An antibody Fv against a cold-shock domain protein from Rhodospirillales

The surface covered by this binder consists of several strands of the target, their neighbouring loops and a short helical stretch, and it mixes hydrophobic side chains with charged ones. The target is a cold-shock domain (CSD) protein from Rhodospirillales, and the binder is an antibody Fv with a heavy chain (HC) and a light chain (LC).

Target sequence: MSDYQGDGGDVREVRGKIKWFRADKGYGFVTPADGSSDVFLHISALKDAGLQDAPEGSSIHCEVGQGRKGIQVLRIISLDTSTATARPPRRPSMPPRMSDH

Starting design: VH: QVQLVQSGAEVKKPGASVKVSCKASGYSLEDLLITWVRQAPGQGLEWMGWIKALLDMTNYAQRLQGRVTMTTDTSTSTAYMELRSLRSDDTAVYYCARIVRVGVKGRRTALDPWGQGTLVTVSS VL: DIQMTQSPSSLSASVGDRVTITCRASQSISDALNWYQQKPGKAPKLLISAASRLASGVPSRFSGSGSGTDFTLTISSLQPDDFATYYCQQSDLRSSTFGQGTKLEIK

This is the structural model for those sequences.
Amino acid sequence: MSDYQGDGGDVREVRGKIKWFRADKGYGFVTPADGSSDVFLHISALKDAGLQDAPEGSSIHCEVGQGRKGIQVLRIISLDTSTATARPPRRPSMPPRMSDH
Amino acid sequence: QVQLVQSGAEVKKPGASVKVSCKASGYSLEDLLITWVRQAPGQGLEWMGWIKALLDMTNYAQRLQGRVTMTTDTSTSTAYMELRSLRSDDTAVYYCARIVRVGVKGRRTALDPWGQGTLVTVSS
Amino acid sequence: DIQMTQSPSSLSASVGDRVTITCRASQSISDALNWYQQKPGKAPKLLISAASRLASGVPSRFSGSGSGTDFTLTISSLQPDDFATYYCQQSDLRSSTFGQGTKLEIK
């Protein structure tokens, strides 16, 4: 729609946590530590970094930029899975589907 | 063994547009992260920006904002750079180059390989 | 933008000489500095990445050093094939910049 969205925007470094990632869908999201909007994570960024998955709660350091689906991960600098949480159960208090994008 | 082959030289008038192609061989679609660099006659290298094909993500040099568009055609592994509202000082050789990961844990980037260059001449 | 300043702009040297080319960044870039060689009528070719990593196929007489703001490219024993223009690049994906180039002529 707008030509402004095609100009690439600013590339920034972001530190945050994996909100969720669906390997079967090929995407997920990062929650930035600074409280800014969630960042779209495509499986291609994982593959470029030699990774196959991004478990929920993992700590991520990445570069992000403006893409067609909004702010997206450009490339992963590091992923620390030692902070990952157990896969959440399907319960109303913390349902993974309530955080969908 | 990766090669980048660019389209041929072009002659344009001021006010026109040019679209240079850069075909990658030896790449999968997921590897298509392409930088464009230009070099005016007798001058140095000027970074223009880059495109990441799968995410439709671009980043343009500030002085070219509004005049440049970078795109890809994933079916042909080809990147494109379009420069609009051409001026005589846009006369240059235009290069594409692949961004590769280098250094410890792949934290750094470099440009390797480069295409052969495309001369664009803008004259009245 | 980070400005990259190369020194000297040109120099002449003899085969066998040790040649040093410098590059200074206007602010610290850690080791995010690459060197390229460009011969007349040809595309640039990667020589050194991440300040000091020799690219594949590049002769060992080439070396790079530095971190922060001050970087050097050294050719330990100049050969006739080394006639070219040399460029440094700070490689930040946010806004990359090149030095203005150093033309090396063989006497």
């Amino acid at each position: 729609m707008s030509d402004y969205q095609g100009d690439g925007g600013d590339v920034r470094e972001v530190r945050g946590k994996i909100k969720w990632f669906r390997a079967d869908k090929g995407y997920g999201f990062v929650t930035p530590a600074d409280g800014s909007s969630d960042v779209f994570l495509h499986i291609s960024a994982l593959k470029d970094a030699g990774l196959q998955d991004a478990p929920e709660g993992s700590s991520i350091h990445c570069e992000v930029g403006q893409g067609r689906k909004g702010i997206q991960v450009l490339r992963i600098i590091s992923l620390d899975t030692s902070t990952a949480t157990a896969r959440p159960p399907r319960r109303p208090s913390m349902p993974p589907r309530m955080s969908d994008h | 063994q990766v090669q980048l082959v660019q389209s041929g030289a072009e002659v344009k008038k001021p006010g026109a547009s040019v679209k240079v192609s850069c075909k990658a061989s030896g790449y999968s679609l997921e590897d298509l992260l392409i930088t464009w660099v230009r070099q005016a006659p007798g001058q140095g290298l000027e970074w223009m920006g880059w495109i990441k094909a799968l995410l439709d993500m671009t980043n343009y040099a500030q002085r070219l904002q509004g005049r440049v568009t970078m795109t890809t055609d994933t079916s042909t592994s080809t990147a494109y750079m379009e420069l609009r509202s051409l001026r005589s000082d846009d006369t240059a050789v235009y290069y594409c180059a692949r961004i590769v990961r280098v250094g410890v844990k792949g934290r750094r980037t470099a440009l390797d390989p480069w295409g052969q260059g495309t001369l664009v001449t803008v004259s009245s | 933008d980070i400005q990259m300043t190369q020194s000297p702009s040109s120099l002449s040297a003899s085969v066998g000489d040790r040649v040093t080319i410098t590059c200074r960044a206007s602010q610290s870039i850690s080791d995010a500095l690459n060197w390229y060689q460009q011969k007349p009528g040809k595309a640039p070719k990667l020589l050194i990445s991440a300040a000091s990593r020799l690219a594949s196929g590049v002769p060992s007489r080439f070396s790079g050093s530095g971190s922060g703001t001050d970087f050097t490219l050294t050719i330990s024993s100049l050969q006739p094939d080394d006639f070219a223009t040399y460029y440094c690049q700070q490689s930040d994906l946010r806004s990359s910049t090149f030095g203005q180039g150093t033309k090396l002529e063989i006497k």

Numbering runs sequentially along each chain and follows no antibody scheme. All structures and binding effects here were computed, so however reasonable they look, none is a measurement. Each variant was built on the best design so far, called the reference, and compared with it.

The first variant was HC T109N, in CDR-H3, where the threonine rested against target R75. The modelled interface improved greatly, and the variant became the reference. The asparagine hydrogen-bonded to R75, and the pose shifted. HC V104 reached target A49, HC G106 formed a backbone hydrogen bond with target I77, and HC R101 bonded to the backbone of target D48, while HC R107 lost its backbone bond to R75. An amide oxygen suits an arginine, and the new bond probably helped to seat the loop.

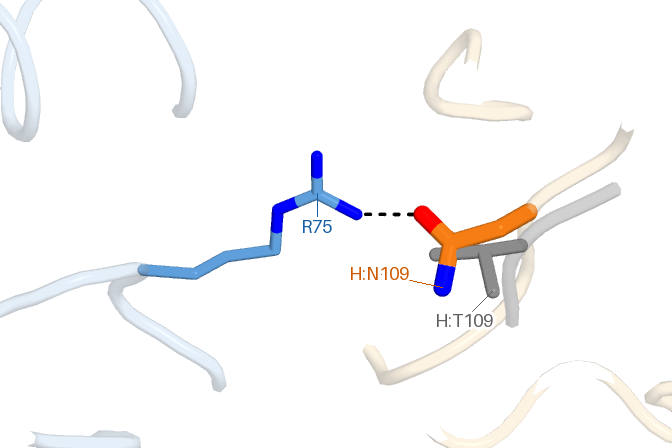
HC T109N beside target R75, with the old side chain gray, the new one orange and target residues blue. Dashes in these pictures mark polar contacts in a single prediction; only those that persist from model to model count as bonds in the text.

HC W50N replaced a CDR-H2 tryptophan that lay across target V11 and L74. This variant ranked far worse and could not be placed reliably on the target. A small polar amide probably cannot cover two hydrophobic side chains as the broad indole ring did.

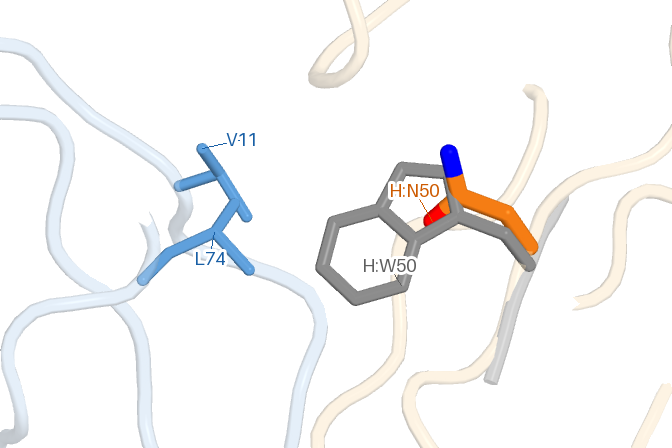
HC W50N laid onto the earlier pose, with target V11 and L74.

In CDR-H1, HC L33Q changed a leucine that only grazed target R75. The mutation was predicted to be very harmful, leaving the binding mode uncertain. So slight a contact does not explain the loss, although the leucine may have supported the neighbouring loops.

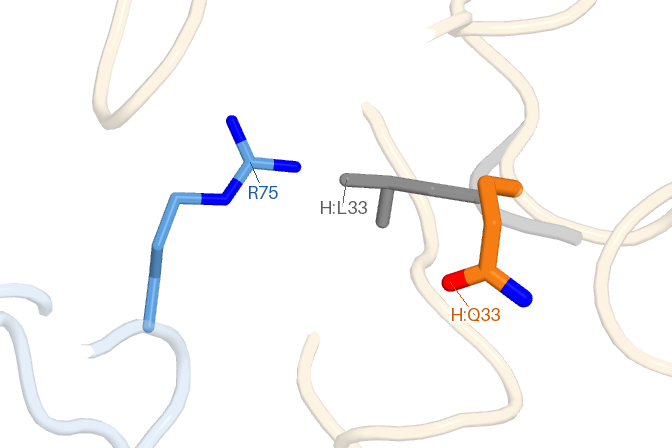
HC L33Q laid onto the earlier pose, near target R75.

LC L93Y altered a CDR-L3 leucine that nestled against target L74 and R75. The variant scored far below the reference, and no dependable pose emerged. The rigid tyrosine ring may have been too bulky for a space that accommodated leucine.

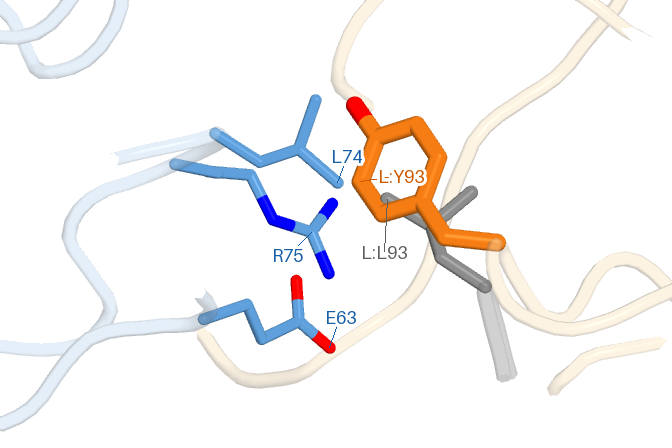
LC L93Y with target E63, L74 and R75.

HC R107K exchanged one basic residue for another in CDR-H3, where the arginine formed a salt bridge with target E13 and touched I77. It ranked better and was carried forward. The lysine kept both interactions and also lay against target E13 and E63, though HC R101 lost its bond to the backbone of target D48. The slimmer side chain perhaps fitted this acidic patch more easily while still supplying a positive charge.

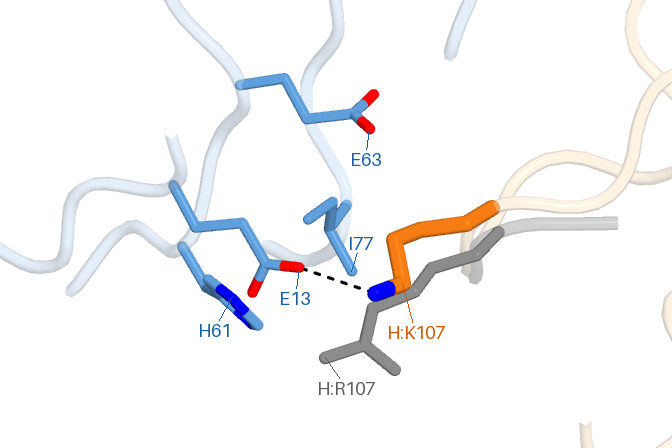
HC R107K with target E13, H61, E63 and I77.

LC S95A removed the hydroxyl from a CDR-L3 serine with no consistent target contact. It was predicted to be harmless but no help, so the reference stayed. The alanine made no lasting contact either, which fits a position at the edge of the interface. A new backbone bond from HC L54 to target R68 brought no evident benefit.

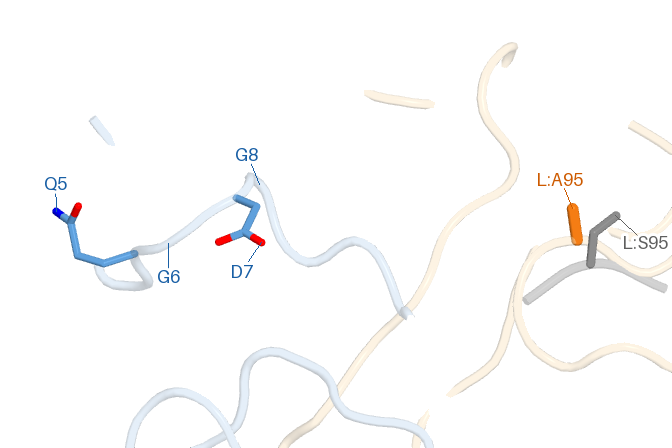
LC S95A near target Q5, G6, D7 and G8.

HC G106N added a side chain to the CDR-H3 glycine whose backbone bonded to that of target I77. The modelled interface deteriorated sharply. The asparagine hydrogen-bonded to target E13 and touched I77, and HC K52 met target L74, but the backbone pairing disappeared, as did the contact between HC V104 and target A49. Glycine probably allowed a close approach or a loop shape worth more than these additions.

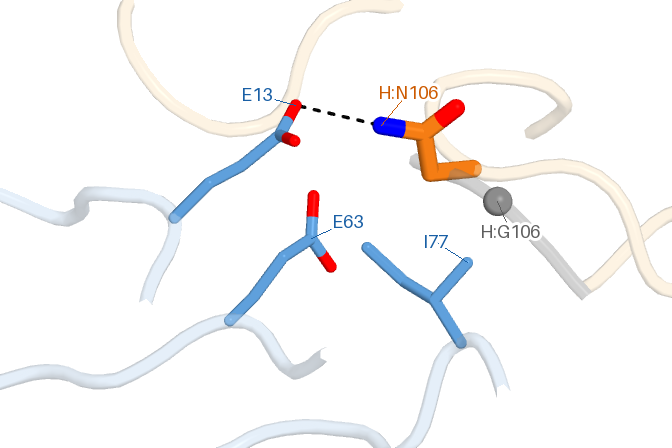
HC G106N with target E13, E63 and I77.

LC L93M returned to the leucine beside target L74 and R75. The variant ranked about level with the reference and was not kept. Methionine held on to L74 but not R75, and HC K52 gained a bond to the L74 backbone while HC N109 lost its bond to R75. A flexible hydrophobic chain apparently fitted where tyrosine had not.

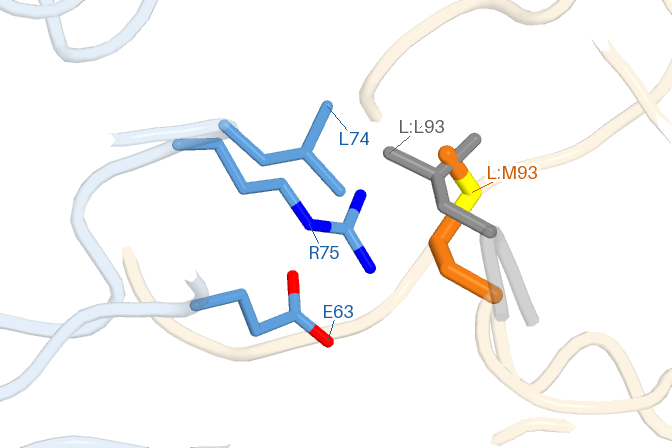
LC L93M with target E63, L74 and R75.

HC D56W + LC R94P changed a CDR-H2 aspartate lying against target R68 and a CDR-L3 arginine that touched target V11 and formed a salt bridge with E13. The pair ranked far worse, with no trustworthy placement of the binder. Each mutation removed a charge that complemented the nearby target, and proline also restricts the backbone, so either or both could have been responsible.

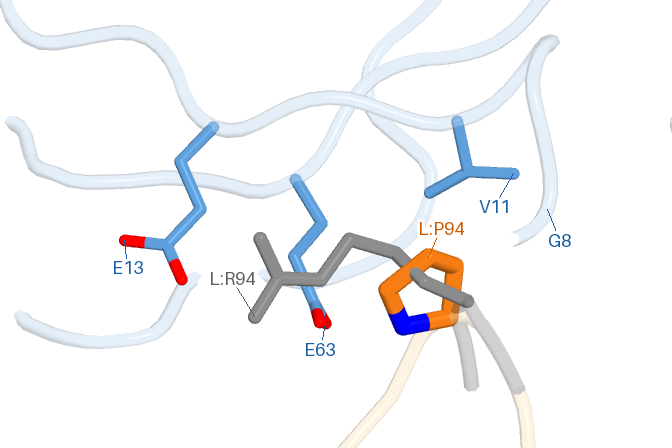
LC R94P laid onto the earlier pose, with target G8, V11, E13 and E63.

HC R101Y + LC L93M combined the methionine beside target L74 with a CDR-H3 mutation. HC R101 formed a salt bridge with target D48 and bonded to the I76 backbone, but also pressed against the like-charged R75. The variant scored above the reference and replaced it. Tyrosine lay against D48 and R75, and methionine against L74. The backbones of HC G103 and R108 gained bonds to R75, while the HC N109 bond to R75 and the LC R94 salt bridge to target E13 were lost. Since LC L93M alone had been neutral, the tyrosine was the likelier cause, perhaps because it relieved charge repulsion.

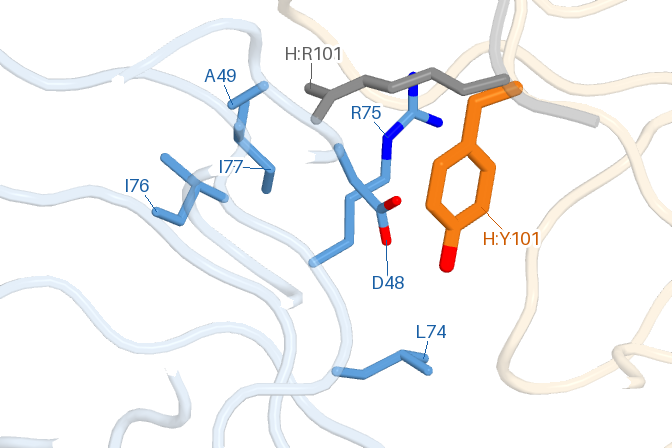
HC R101Y with target D48, A49, L74, R75, I76 and I77.

LC R94L replaced an arginine that now hydrogen-bonded to the backbone of target V11. This variant was predicted to bind more weakly. Leucine touched target V11 and R12, and LC M93 reached target E63, but HC K107 lost some contact with target E13. Hydrophobic contact apparently did not make up for a hydrogen-bond donor and a positive charge near the acidic patch.

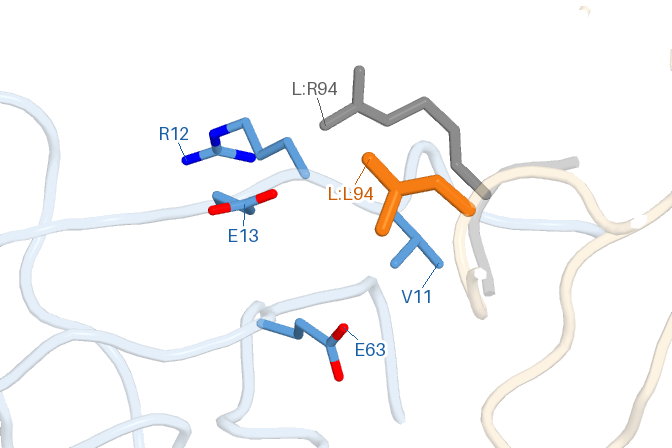
LC R94L with target V11, R12, E13 and E63.

HC Y101R + HC R108P replaced the tyrosine against target D48 and R75, along with a CDR-H3 arginine whose backbone bonded to R75. The result scored far below the reference. The restored arginine sat by the like-charged R75 without bridging to D48, and proline made no stable contact. HC G103, V104 and G106 lost their holds on target R75, A49 and I77, respectively. Repulsion and a proline-distorted loop were both plausible causes, and this variant could not separate them.

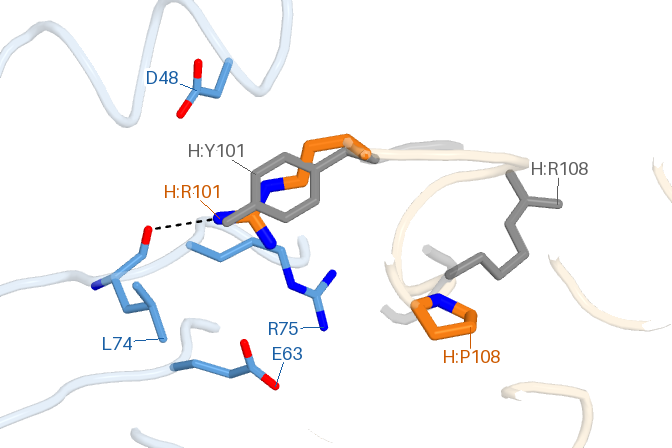
HC Y101R + HC R108P with target D48, E63, L74 and R75.

HC K52R + LC M93I altered a CDR-H2 lysine that only brushed target D48 and L74, and the methionine resting on L74. Together they were predicted to be very harmful. The arginine settled against L74, whereas isoleucine only skimmed target V11, E63 and L74. A chain that branches so near the backbone may have covered L74 poorly, but the bulkier arginine could also have contributed.

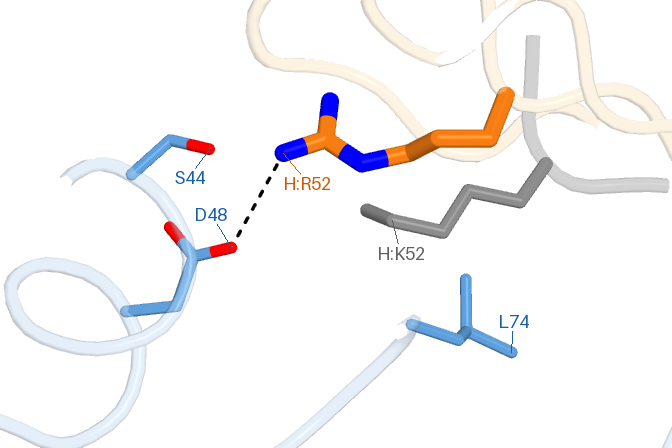
HC K52R with target S44, D48 and L74.

HC W50Y + HC L55Q changed two CDR-H2 residues. The tryptophan covered target V11 and L74, while the leucine touched target H42 and Q72 and paired its backbone with R68. The variant ranked far worse, and its pose was unresolved. Both mutations reduced hydrophobic surface, which fits the earlier result at HC 50, though neither was tested alone.

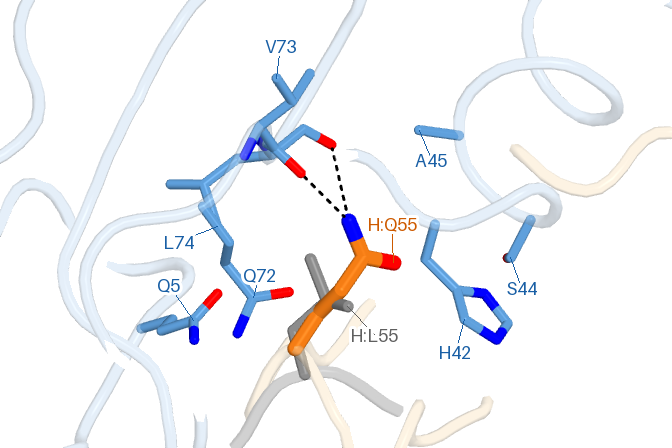
HC L55Q with target Q5, H42, S44, A45, Q72, V73 and L74.

HC K107W put an aromatic ring in place of the lysine that formed a salt bridge with target E13 and touched I77. The modelled interface deteriorated greatly. The binder adopted a different pose, with the tryptophan against target K47, G50 and Q52. Arginine and lysine had both paired with E13, so the lost charge, the added bulk or both probably displaced the loop.

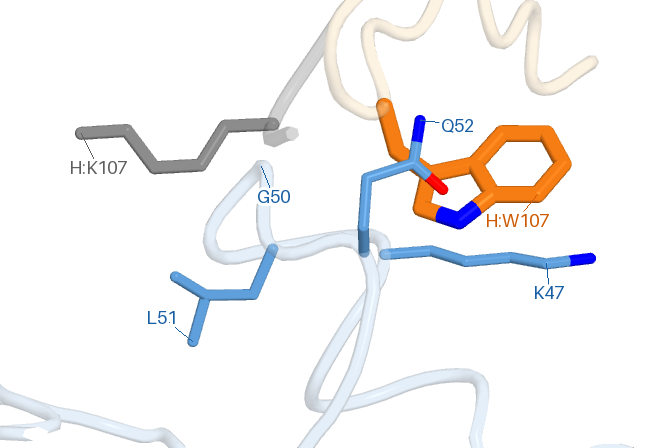
HC K107W with target K47, G50, L51 and Q52, the old binder laid onto the new pose.

HC Y101R + LC R94H replaced the tyrosine against target D48 and R75 and the arginine bonded to the backbone of target V11. This combination ranked worse. In a shifted pose, HC R101 bridged to D48, touched target A49 and bonded to the I76 backbone, while the histidine touched target G8 and V11 and bonded to the G9 backbone. HC G103 and R108 lost their backbone bonds to R75, which may have outweighed those gains. The blame could not be assigned to either mutation alone.

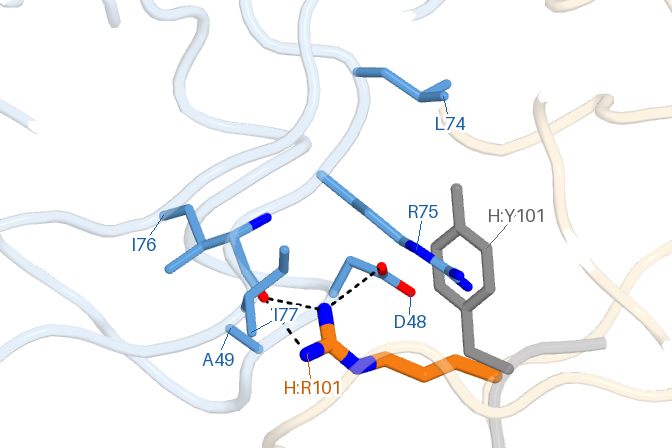
HC Y101R with target D48, A49, L74, R75, I76 and I77.

HC Y101W + LC A32L enlarged both the ring against target D48 and R75 and a CDR-L1 alanine with no regular target contact. The variant was predicted to bind more tightly and became the reference. Tryptophan kept both contacts and extended to target L74, although HC R108 lost its backbone bond to R75 and HC K107 lost some contact with target E13. The broader ring offered a plausible explanation. The leucine still made no steady contact with the target, but an indirect contribution could not be excluded.

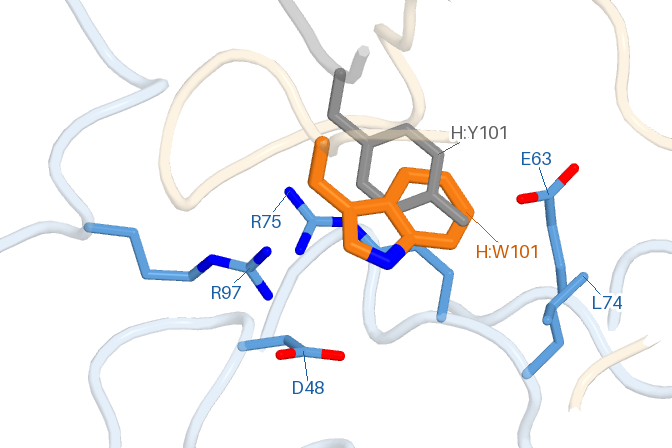
HC Y101W with target D48, E63, L74, R75 and R97.

HC M57G + HC V104F removed a CDR-H2 side chain spanning target G65, Q66, Q72 and L74, and enlarged the CDR-H3 valine against target A49. The variant scored far below the reference and yielded no convincing pose. Glycine may have left a gap and phenylalanine may have crowded the helix, but their effects were not isolated.

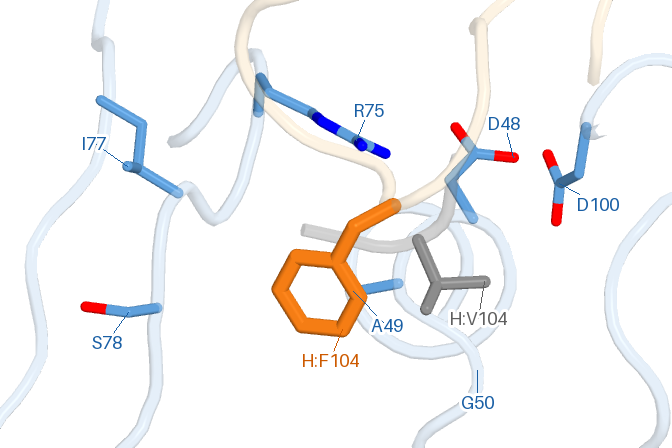
HC V104F laid onto the earlier pose, with target D48, A49, G50, R75, I77, S78 and D100.

The best design overall was therefore the HC Y101W + LC A32L variant. Relative to the start it carried HC R101W + HC R107K + HC T109N + LC A32L + LC L93M. It ranked far better than the starting design, and its interface was predicted with confidence.

Final design: VH: QVQLVQSGAEVKKPGASVKVSCKASGYSLEDLLITWVRQAPGQGLEWMGWIKALLDMTNYAQRLQGRVTMTTDTSTSTAYMELRSLRSDDTAVYYCARIVWVGVKGKRNALDPWGQGTLVTVSS VL: DIQMTQSPSSLSASVGDRVTITCRASQSISDLLNWYQQKPGKAPKLLISAASRLASGVPSRFSGSGSGTDFTLTISSLQPDDFATYYCQQSDMRSSTFGQGTKLEIK

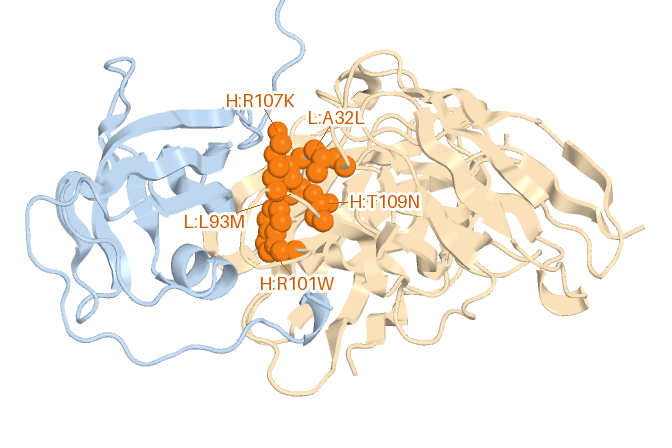
The final complex, with the target pale blue, the binder pale orange and side chains that differ from the start as orange spheres.

The predictions favor hydrophobic cover over target V11 and L74, with tryptophan at HC 50 and leucine or methionine at LC 93. HC L55 and M57 extend that cover toward target H42 and Q72, though they were changed only alongside other mutations. Beside target D48 and R75, an aromatic ring at HC 101 appears preferable to arginine, even at the cost of a salt bridge.

The models also favor a CDR-H3 that presents its backbone to target R75 and I77, through glycines at HC 103 and 106, with HC V104 against target A49. Asparagine was preferred to threonine at HC 109, although its own bond to R75 did not persist. The acidic patch at target E13 and E63 is best met by positive charge, with lysine at HC 107 and arginine at LC 94.

On the same predicted evidence, a design should avoid small or polar replacements for HC W50 and L33, large rings at LC 93 or HC 107, loss of the charge at LC 94, and a side chain at HC 106 that disrupts the backbone pairing with target I77.